# Recognition of a lysozyme inhibitor domain by an antibody Fv

The target was a C-type lysozyme inhibitor domain-containing protein from Alphaproteobacteria.

Target sequence: MRKIYKGCYIVLISIFFSGCFGEDEKAKAPKKDHIFVQNDGVENFKVDVQNRVKDKVLVPFRETVKIEFLATKTKTVLVKTKSQDPNWNDCSIAMQVGQTLIVYRKYESIECRAE

Starting Fv, with heavy (HC) and light (LC) chains each numbered sequentially: VH: EVQLVESGGGLVQPGGSLRLSCAASGFTFSNAYMNWVRQAPGKGLEWVGEIRAEYNSYTTHYAESVKGRFTISRDDSKNSLYLQMNSLKTEDTAVYYCARNPEPDTNSGGYPDTSQPWGQGTTVTVSS VL: DIVMTQTPLSLSVTPGQPASISCKSSQSLYDEWWGDALNWVLQKPGQSPQRLIYEASKRASGVPDRFSGSGSGTDFTLKISRVEAEDVGVYYCMQDYRGWTFGQGTKLEIK

The two are predicted to dock like this:
């Protein structure tokens, strides 16, 4: 990659930049990706989107939450759950940004799928 | 507005039985874990037990002091919680409250009321 | 059972002054995912109990910011930065890790 900068500028070496403007660009928000997590009739659980979120996110009984995080080149995320009652099993699944993780009961266990 | 109203308290002799009720409104009762708590005259709060939701098969747990004598049940179609008290002892004399388990915090997204409402209580007196 | 021990059992405070109540549990209430299962509950004279703090340090809905909780594991503290007349009552710590267990209560009075 060439280190050639132009004033307002530097647009081309900053392929993912918003570009070079001659002014303060602090108004531009970083690009975000997201997933949805749906509690499909199980007890409350928390979700961790590994290495993409700071805090684990609560998903209450029969609610759906949107989890946002900074967009990167990596569009697959590893998602883990932990039920409030430790007698339920956990979920671990790789899924694509933009998908919905559905967490549901199958007999006496918790299962999840991405769709 | 969340409301919990206990009823069925009264005077009963030792060895007797009594059934308490708690009428719930203002929230989705069928999703909530429910508890009974009692307070003997001049004493602190003492947990009696809990009953969980349908998705936990209505599992119950009891304080050791009442295990085997008290039974918690619920009727989700009537938004009602019950406490059946058998083999009552003088030390069971108390005000009995029903209480909902707190709803977990969902990170300030305008989510559930974390105040954890309690009822006004119903008085049970066990005396000869 | 988990035993909850509060100190002091009684506290007399001049209005506007701070107050601090300690609570110790007989076993850890900490979970890596769910945090500390420790609550603070206030029972004002003639009233039903109300929750002030959950997860050791989070204020319940409608609770003034002069109330704060701290601690983790087995040792917890409730602080009131400036006591007001409406704060009188009995304060209980309560674990909700396995069932519920209350401390003995701390009666707060205004001098």
């Amino acid at each position: 990659m060439r280190k050639i900068y132009k004033g307002c500028y530097i647009v081309l070496i900053s392929i993912f930049f918003s570009g070079c403007f001659g002014e303060d660009e602090k108004a531009k928000a970083p690009k975000k990706d997201h997933i949805f997590v749906q509690n499909d009739g199980v007890e409350n659980f928390k979700v961790d989107v590994q290495n993409r979120v700071k805090d684990k996110v609560l998903v209450p009984f029969r609610e759906t939450v949107k989890i946002e995080f900074l967009a990167t080149k990596t569009k697959t995320v590893l998602v883990k759950t932990k039920s409030q009652d430790p007698n339920w099993n956990d979920c671990s699944i790789a899924m694509q940004v933009g998908q919905t993780l559905i967490v549901y009961r199958k007999y006496e266990s918790i299962e999840c799928r991405a769709e | 507005e969340v409301q919990l109203v206990e009823s069925g308290g009264g005077l009963v002799q030792p060895g007797g039985s009594l059934r308490l009720s708690c009428a719930a409104s203002g929230f989705t009762f069928s999703n909530a874990y429910m508890n009974w708590v009692r307070q003997a005259p001049g004493k602190g709060l003492e947990w009696v037990g809990e009953i969980r939701a349908e998705y936990n098969s209505y599992t119950t747990h009891y304080a050791e002091s009442v295990k085997g004598r008290f039974t918690i049940s619920r009727d989700d179609s009537k938004n009602s919680l019950y406490l059946q008290m058998n083999s009552l002892k003088t030390e069971d004399t108390a005000v009995y409250y029903c209480a909902r388990n707190p709803e977990p915090d969902t990170n300030s997204g305008g989510y559930p009321d974390t105040s954890q409402p309690w009822g006004q209580g119903t008085t049970v007196t066990v005396s000869s | 059972d988990i035993v909850m021990t509060q100190t002091p059992l009684s506290l007399s405070v001049t209005p506007g002054q701070p107050a601090s109540i300690s609570c110790k549990s007989s076993q850890s209430l900490y979970d890596e995912w769910w945090g500390d299962a420790l609550n603070w509950v206030l029972q004002k004279p003639g009233q039903s109990p109300q929750r002030l703090i959950y997860e050791a340090s989070k204020r319940a809905s409608g609770v003034p910011d002069r109330f704060s909780g701290s601690g983790s594991g087995t040792d917890f503290t409730l602080k009131i930065s400036r006591v007001e007349a409406e704060d009188v009552g009995v304060y209980y710590c309560m674990q909700d890790y396995r069932g519920w267990t209350f401390g003995q209560g701390t009666k707060l009075e205004i001098k």

All structures and binding outcomes here are predictions, with no measurements behind them.

## The first and second CDR loops

The first variant combined HC N31M with LC E32W, and predicted binding was much weaker. HC Asn31 had rested against target Phe61, while LC Glu32 had grazed target Lys56. With larger, hydrophobic side chains at both positions, the Fv could not be placed reliably.

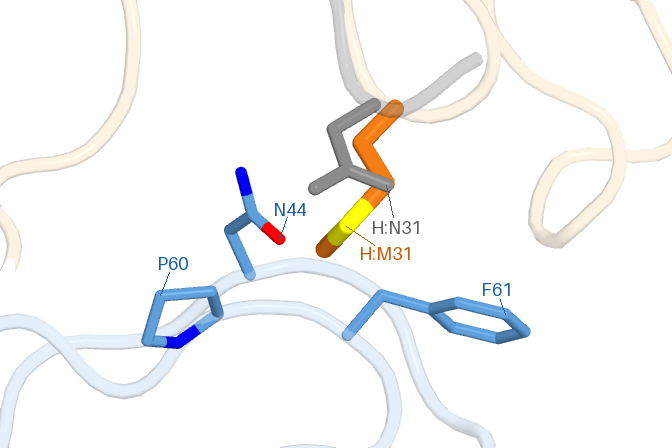
HC N31M near target Asn44, Pro60 and Phe61, with the old side chain gray, the new one orange and target residues blue. In every panel, a dashed line is a polar contact in that particular model; the text follows the consensus of the predictions, so the two can differ.

HC R52K, HC Y111F and LC E32T, also made on the starting design, gave a predicted loss. HC Arg52 had formed a salt bridge with target Asp85, whereas HC Tyr111 had no consistent contact. Lysine keeps the charge but lacks arginine's broad hydrogen-bonding group, which may have mattered, although the new pose was too uncertain to tell.

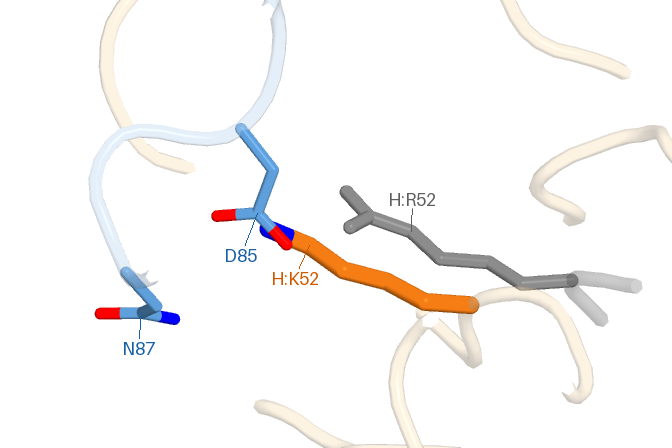
HC R52K beside target Asp85 and Asn87.

With HC D105G, LC W33F and LC D96S, computed binding went up, and this variant became the running best. Like the tryptophan, LC Phe33 made a backbone hydrogen bond to target Lys46 and lay against Lys46, Val47, Asp48, Lys56, Lys80, Thr81 and Lys82, a patch whose lysine methylenes can cradle a ring. HC position 105 went from brushing target Leu58 to brushing Asn44, HC Pro104 lost its packing on Asn44, and LC position 96 stayed out of steady contact. These contacts did not explain the gain.

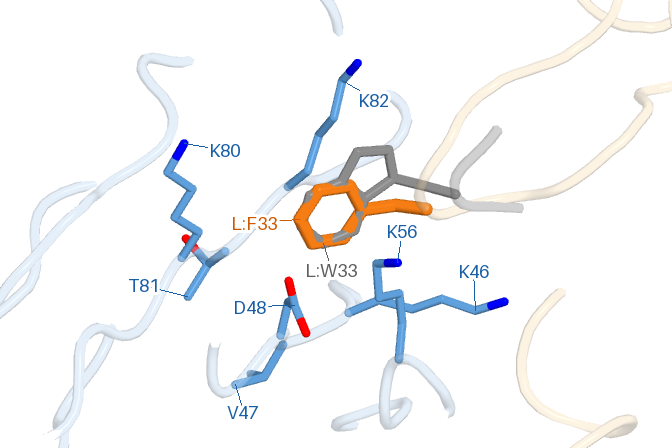
LC W33F among target Lys46, Asp48, Lys56, Lys80 and Lys82.

## CDR-H3 and the lysine-rich patch

Adding HC T106G and HC Q116N made predicted binding stronger, and both swaps were carried forward. HC Thr106 had no stable contact in the running best, but glycine there formed a backbone hydrogen bond to target Asn44. The HC Asn107 backbone also bonded to target Gln84, and LC Tyr97 met target Pro86. HC position 116 remained unengaged, so glycine's flexibility was the likelier contributor.

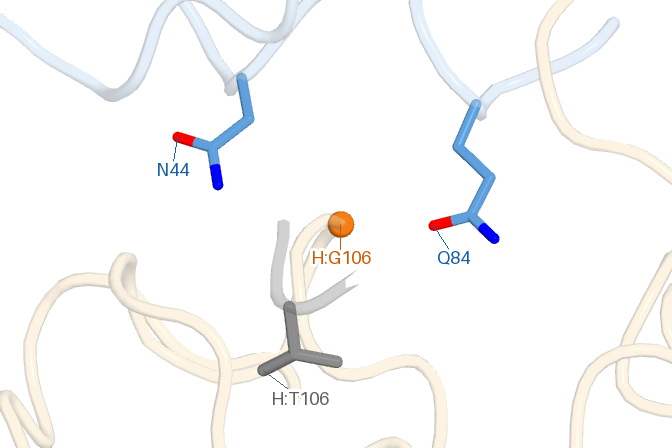
HC T106G with target Asn44 and Gln84.

The pair HC G110E and LC D31E was computed to be unfavorable. LC Asp31 had both packed against target Lys82 and formed a salt bridge with it; the longer glutamate kept only the packing. HC Glu110 lost the glycine's faint touch on target Asn44. The pose shifted, and the backbone bonds from HC Gly105, Gly106 and Asn107 disappeared.

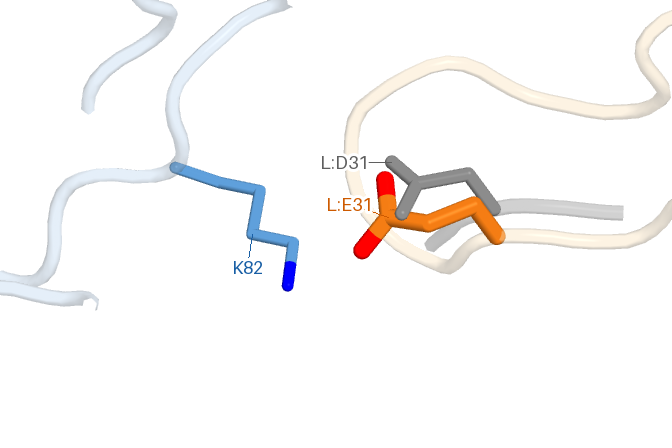
LC D31E beside target Lys82.

## The tip of CDR-L1

LC F33E with LC W34E produced a large predicted loss. LC Trp34 had lain against target Phe45, Lys46, Leu58, Ser83 and Gln84 and hydrogen-bonded to the backbone of Lys82 and Ser83. Without the two rings, no dependable pose emerged. Negative charge apparently could not replace aromatic packing, even among lysines.

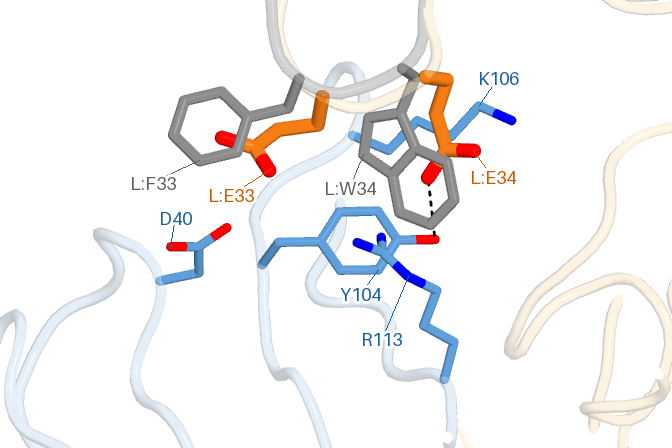
LC F33E and W34E with target Asp40, Tyr104, Lys106 and Arg113.

Computed binding went down sharply with HC R52Q, HC G106Y and LC F33L. Together they removed the charge facing target Asp85, the glycine at Asn44 and the ring in the lysine patch. The binding mode was unresolved, and any of the three could have contributed.

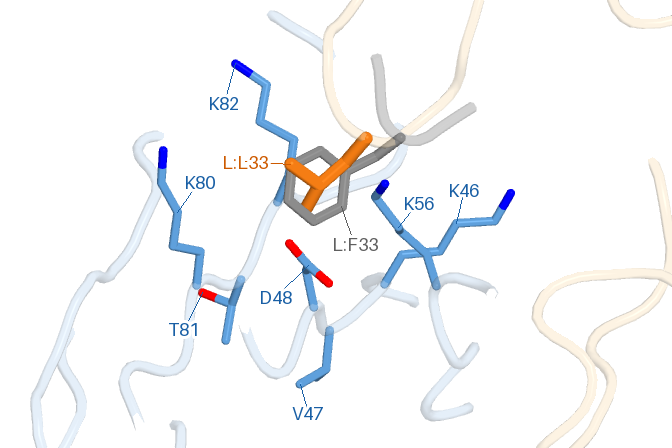
LC F33L among target Lys46, Asp48, Lys56, Lys80 and Lys82.

A variant carrying HC G106H, HC N107H and LC F33Q had far weaker predicted binding. Histidines replaced two residues whose backbones had bonded to target Asn44 and Gln84, and a polar amide replaced the phenyl ring. No trustworthy pose remained to separate these effects.

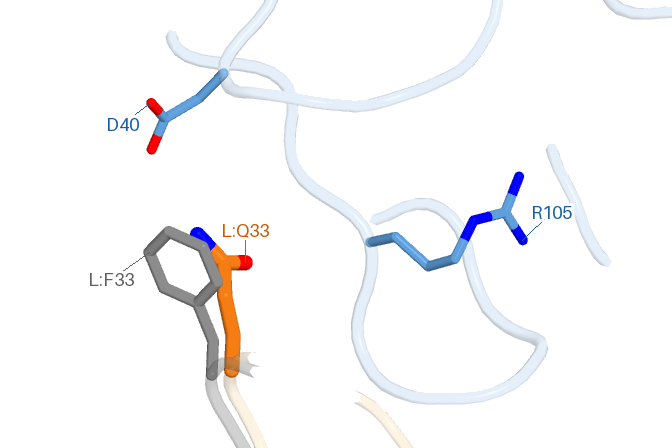
LC F33Q with target Asp40 and Arg105.

The single swap LC W34F brought a predicted loss. Phenylalanine still touched target Lys46, Ser83 and Gln84 and packed against Lys82, but it gave up Phe45, Leu58 and the hydrogen bonds to the target backbone. Contacts from HC Gly105, HC Asn107 and LC Tyr97 also lapsed. This site seemed to use both the indole's size and its NH donor.

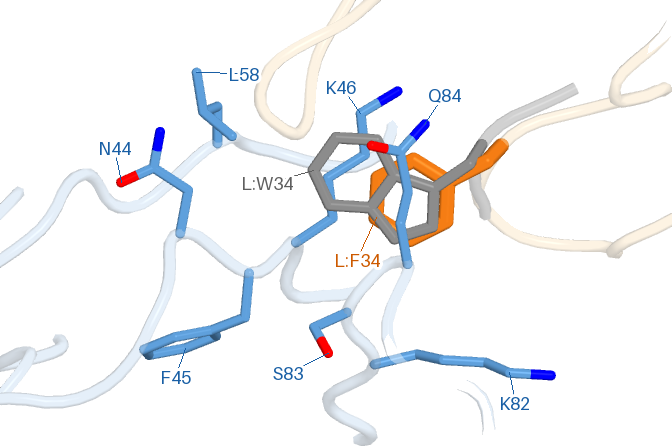
LC W34F near target Phe45, Lys46, Leu58, Lys82, Ser83 and Gln84.

## Around target Asn44 and Lys82

HC G106Y alone was computed to be highly unfavorable. The tyrosine only skimmed target Leu58, and the backbone bonds from HC positions 105 to 107 were lost. New contacts, from HC Tyr33 to target Glu43 and LC Trp34 to Asn44, did not compensate. The loop probably needed a shape or close approach that glycine allowed.

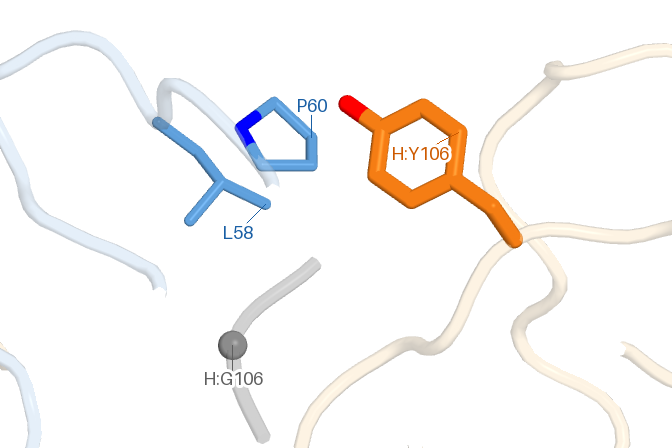
HC G106Y near target Leu58 and Pro60.

For HC Y55H with LC D31W, predicted binding was much weaker. Histidine preserved the tyrosine's packing on target Val42, Glu43 and Phe61, but not its backbone hydrogen bond with Arg105. LC Trp31 left target Lys82 for Asp85 and Pro86, forfeiting the salt bridge. Although LC Glu32 gained a bridge to target Lys80, HC Gly105 and Gly106 let go of Asn44.

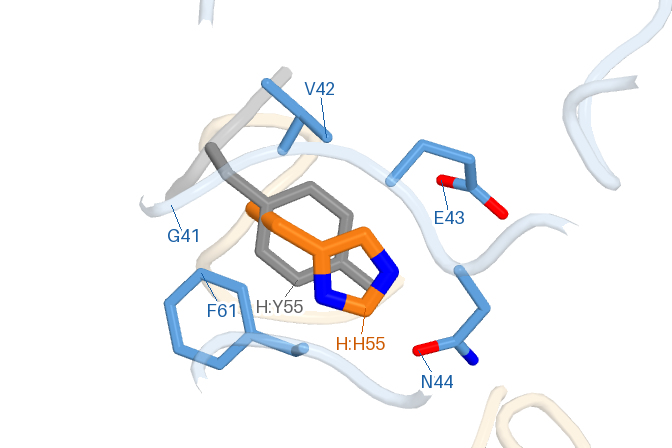
HC Y55H beside target Val42, Glu43 and Phe61.

HC G105D and LC F33W restored two starting residues, at a large predicted loss. The tryptophan touched the same residues as phenylalanine, but HC Asp105 lost the backbone bond to target Asn44. The pose moved, and the bonds from HC Gly106 and Asn107 went too. This suggested a role for HC Gly105, though neither swap was isolated.

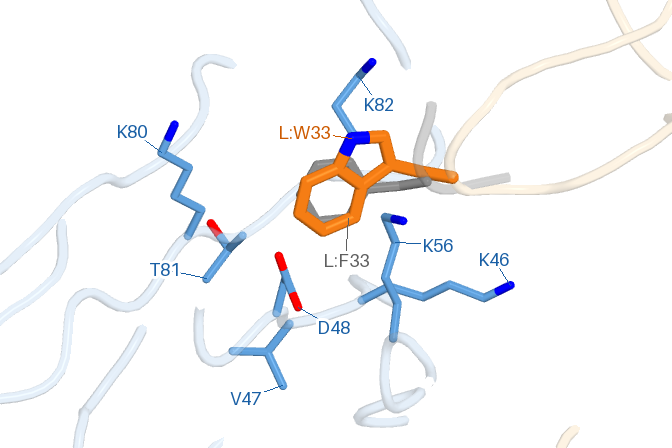
LC F33W among target Lys46, Asp48, Lys56, Lys80 and Lys82.

Combining HC N31F, HC E103S and LC D31E sent computed binding far down. The HC positions kept their respective contacts, packing on target Phe61 and grazing Gln84. LC Glu31 again lacked the salt bridge to target Lys82 in a shifted pose, and HC Asn107 and LC Tyr97 lost their contacts. Aspartate's shorter reach may have fitted better, but glutamate was never tried alone.

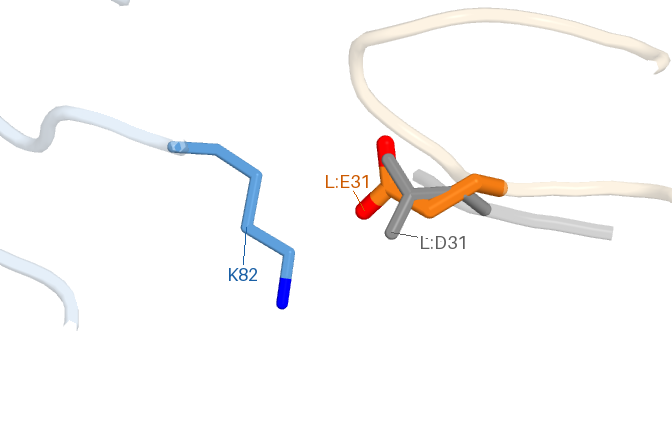
LC D31E next to target Lys82.

## CDR-H3 and neighbouring loops

HC P112D gave a predicted gain and entered the running best. Neither proline nor aspartate made steady contact with the target, but HC Glu103 acquired a hydrogen bond to target Gln84. The effect was presumably indirect, perhaps because removing proline's ring let the loop adjust.

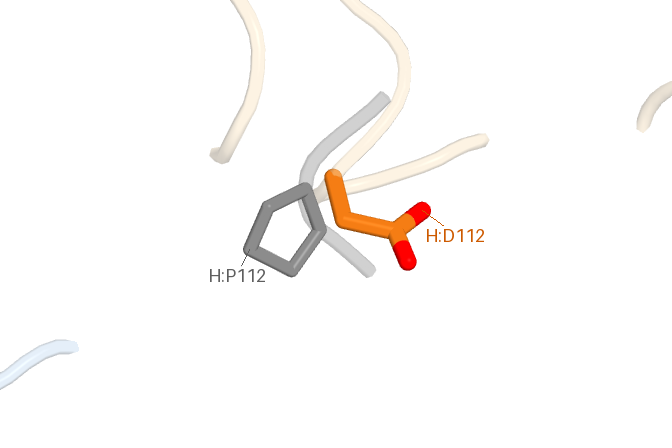
HC P112D, with no target residue close enough to be drawn.

With HC G106S, HC N107E and HC Y111H, predicted binding became far weaker. The backbone bonds from HC positions 106 and 107 to target Asn44 and Gln84 vanished, as did the packing of HC Tyr111 on target Leu58 and Pro60. In the altered pose, HC Glu107 and His111 lay against target Met1. Even serine may have been too much for the glycine site, although its share was unclear.

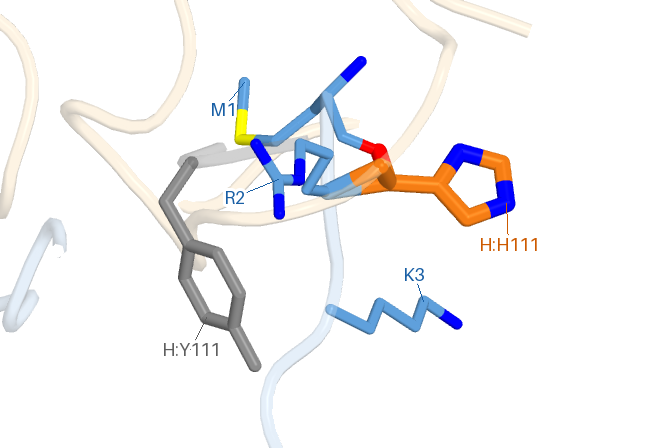
HC Y111H with target Met1, Arg2 and Lys3.

LC W34E on its own caused a large predicted loss. Once the indole's packing and its bonds to the backbone of target Lys82 and Ser83 were gone, the Fv had no well-defined placement. The milder loss with phenylalanine suggested that a ring supplied part of what this site needed.

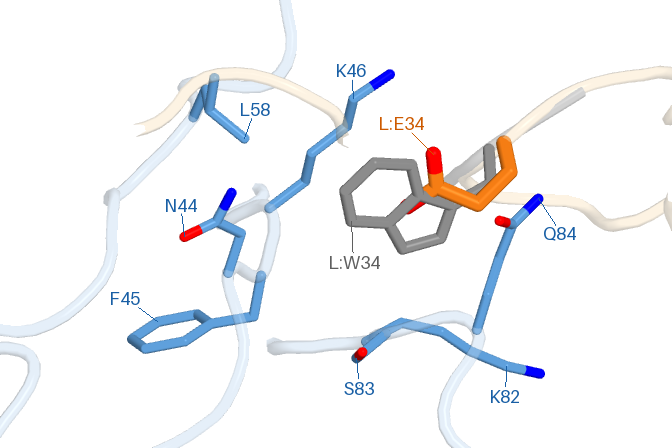
LC W34E near target Phe45, Lys46, Leu58, Lys82, Ser83 and Gln84.

Computed binding went down for HC Y33N with LC S96T. HC Tyr33 had only brushed target Glu43, and asparagine made no lasting contact; neither did serine or threonine at LC position 96. Yet the pose shifted, and HC Glu103, Gly105 and Gly106 lost their hydrogen bonds, while HC Ser57 gained one to target Arg105. Either original residue may have helped position the loops.

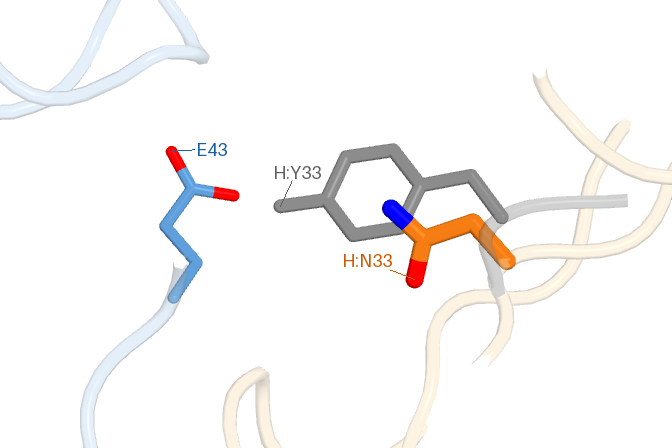
HC Y33N beside target Glu43.

## The whole interface

The best design carried HC D105G, T106G, P112D and Q116N, together with LC W33F and D96S. Its predicted binding was much stronger than that of the starting Fv, and its interface was modelled with moderate confidence.

Final sequence: VH: EVQLVESGGGLVQPGGSLRLSCAASGFTFSNAYMNWVRQAPGKGLEWVGEIRAEYNSYTTHYAESVKGRFTISRDDSKNSLYLQMNSLKTEDTAVYYCARNPEPGGNSGGYDDTSNPWGQGTTVTVSS VL: DIVMTQTPLSLSVTPGQPASISCKSSQSLYDEFWGDALNWVLQKPGQSPQRLIYEASKRASGVPDRFSGSGSGTDFTLKISRVEAEDVGVYYCMQSYRGWTFGQGTKLEIK

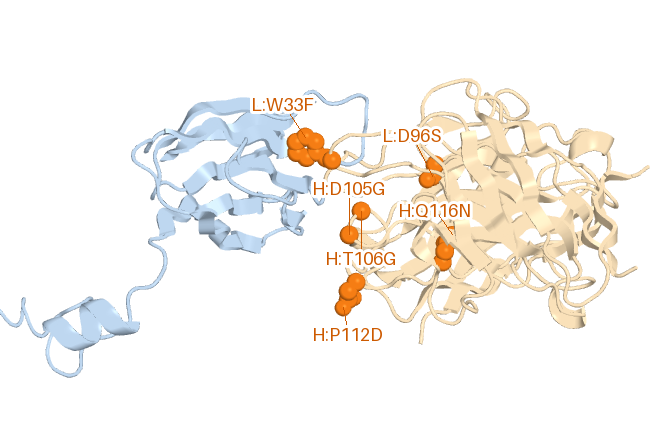
The final complex, with the target pale blue, the binder pale orange and side chains that differ from the start as orange spheres.

The predictions favored two adjacent aromatics in CDR-L1: LC Phe33 in the target's lysine-rich patch, and LC Trp34 packing on target Phe45 and Leu58 while hydrogen-bonding to the backbone. They also favored a pliable CDR-H3, with HC Gly105 and Gly106 presenting backbone to target Asn44, HC Glu103 and Asn107 engaging Gln84, and aspartate in place of proline at HC position 112.

Around this core, the preferred design kept salt bridges from HC Arg52 to target Asp85, LC Asp31 to Lys82 and LC Glu32 to Lys80, along with packing by HC Tyr55 and Tyr111. The evidence for these residues came only from combined swaps.

The clearest things to avoid, by these predictions, were replacing LC Trp34, putting bulk at HC position 106, and trading the aromatic pair for acids simply because the target surface carried lysines.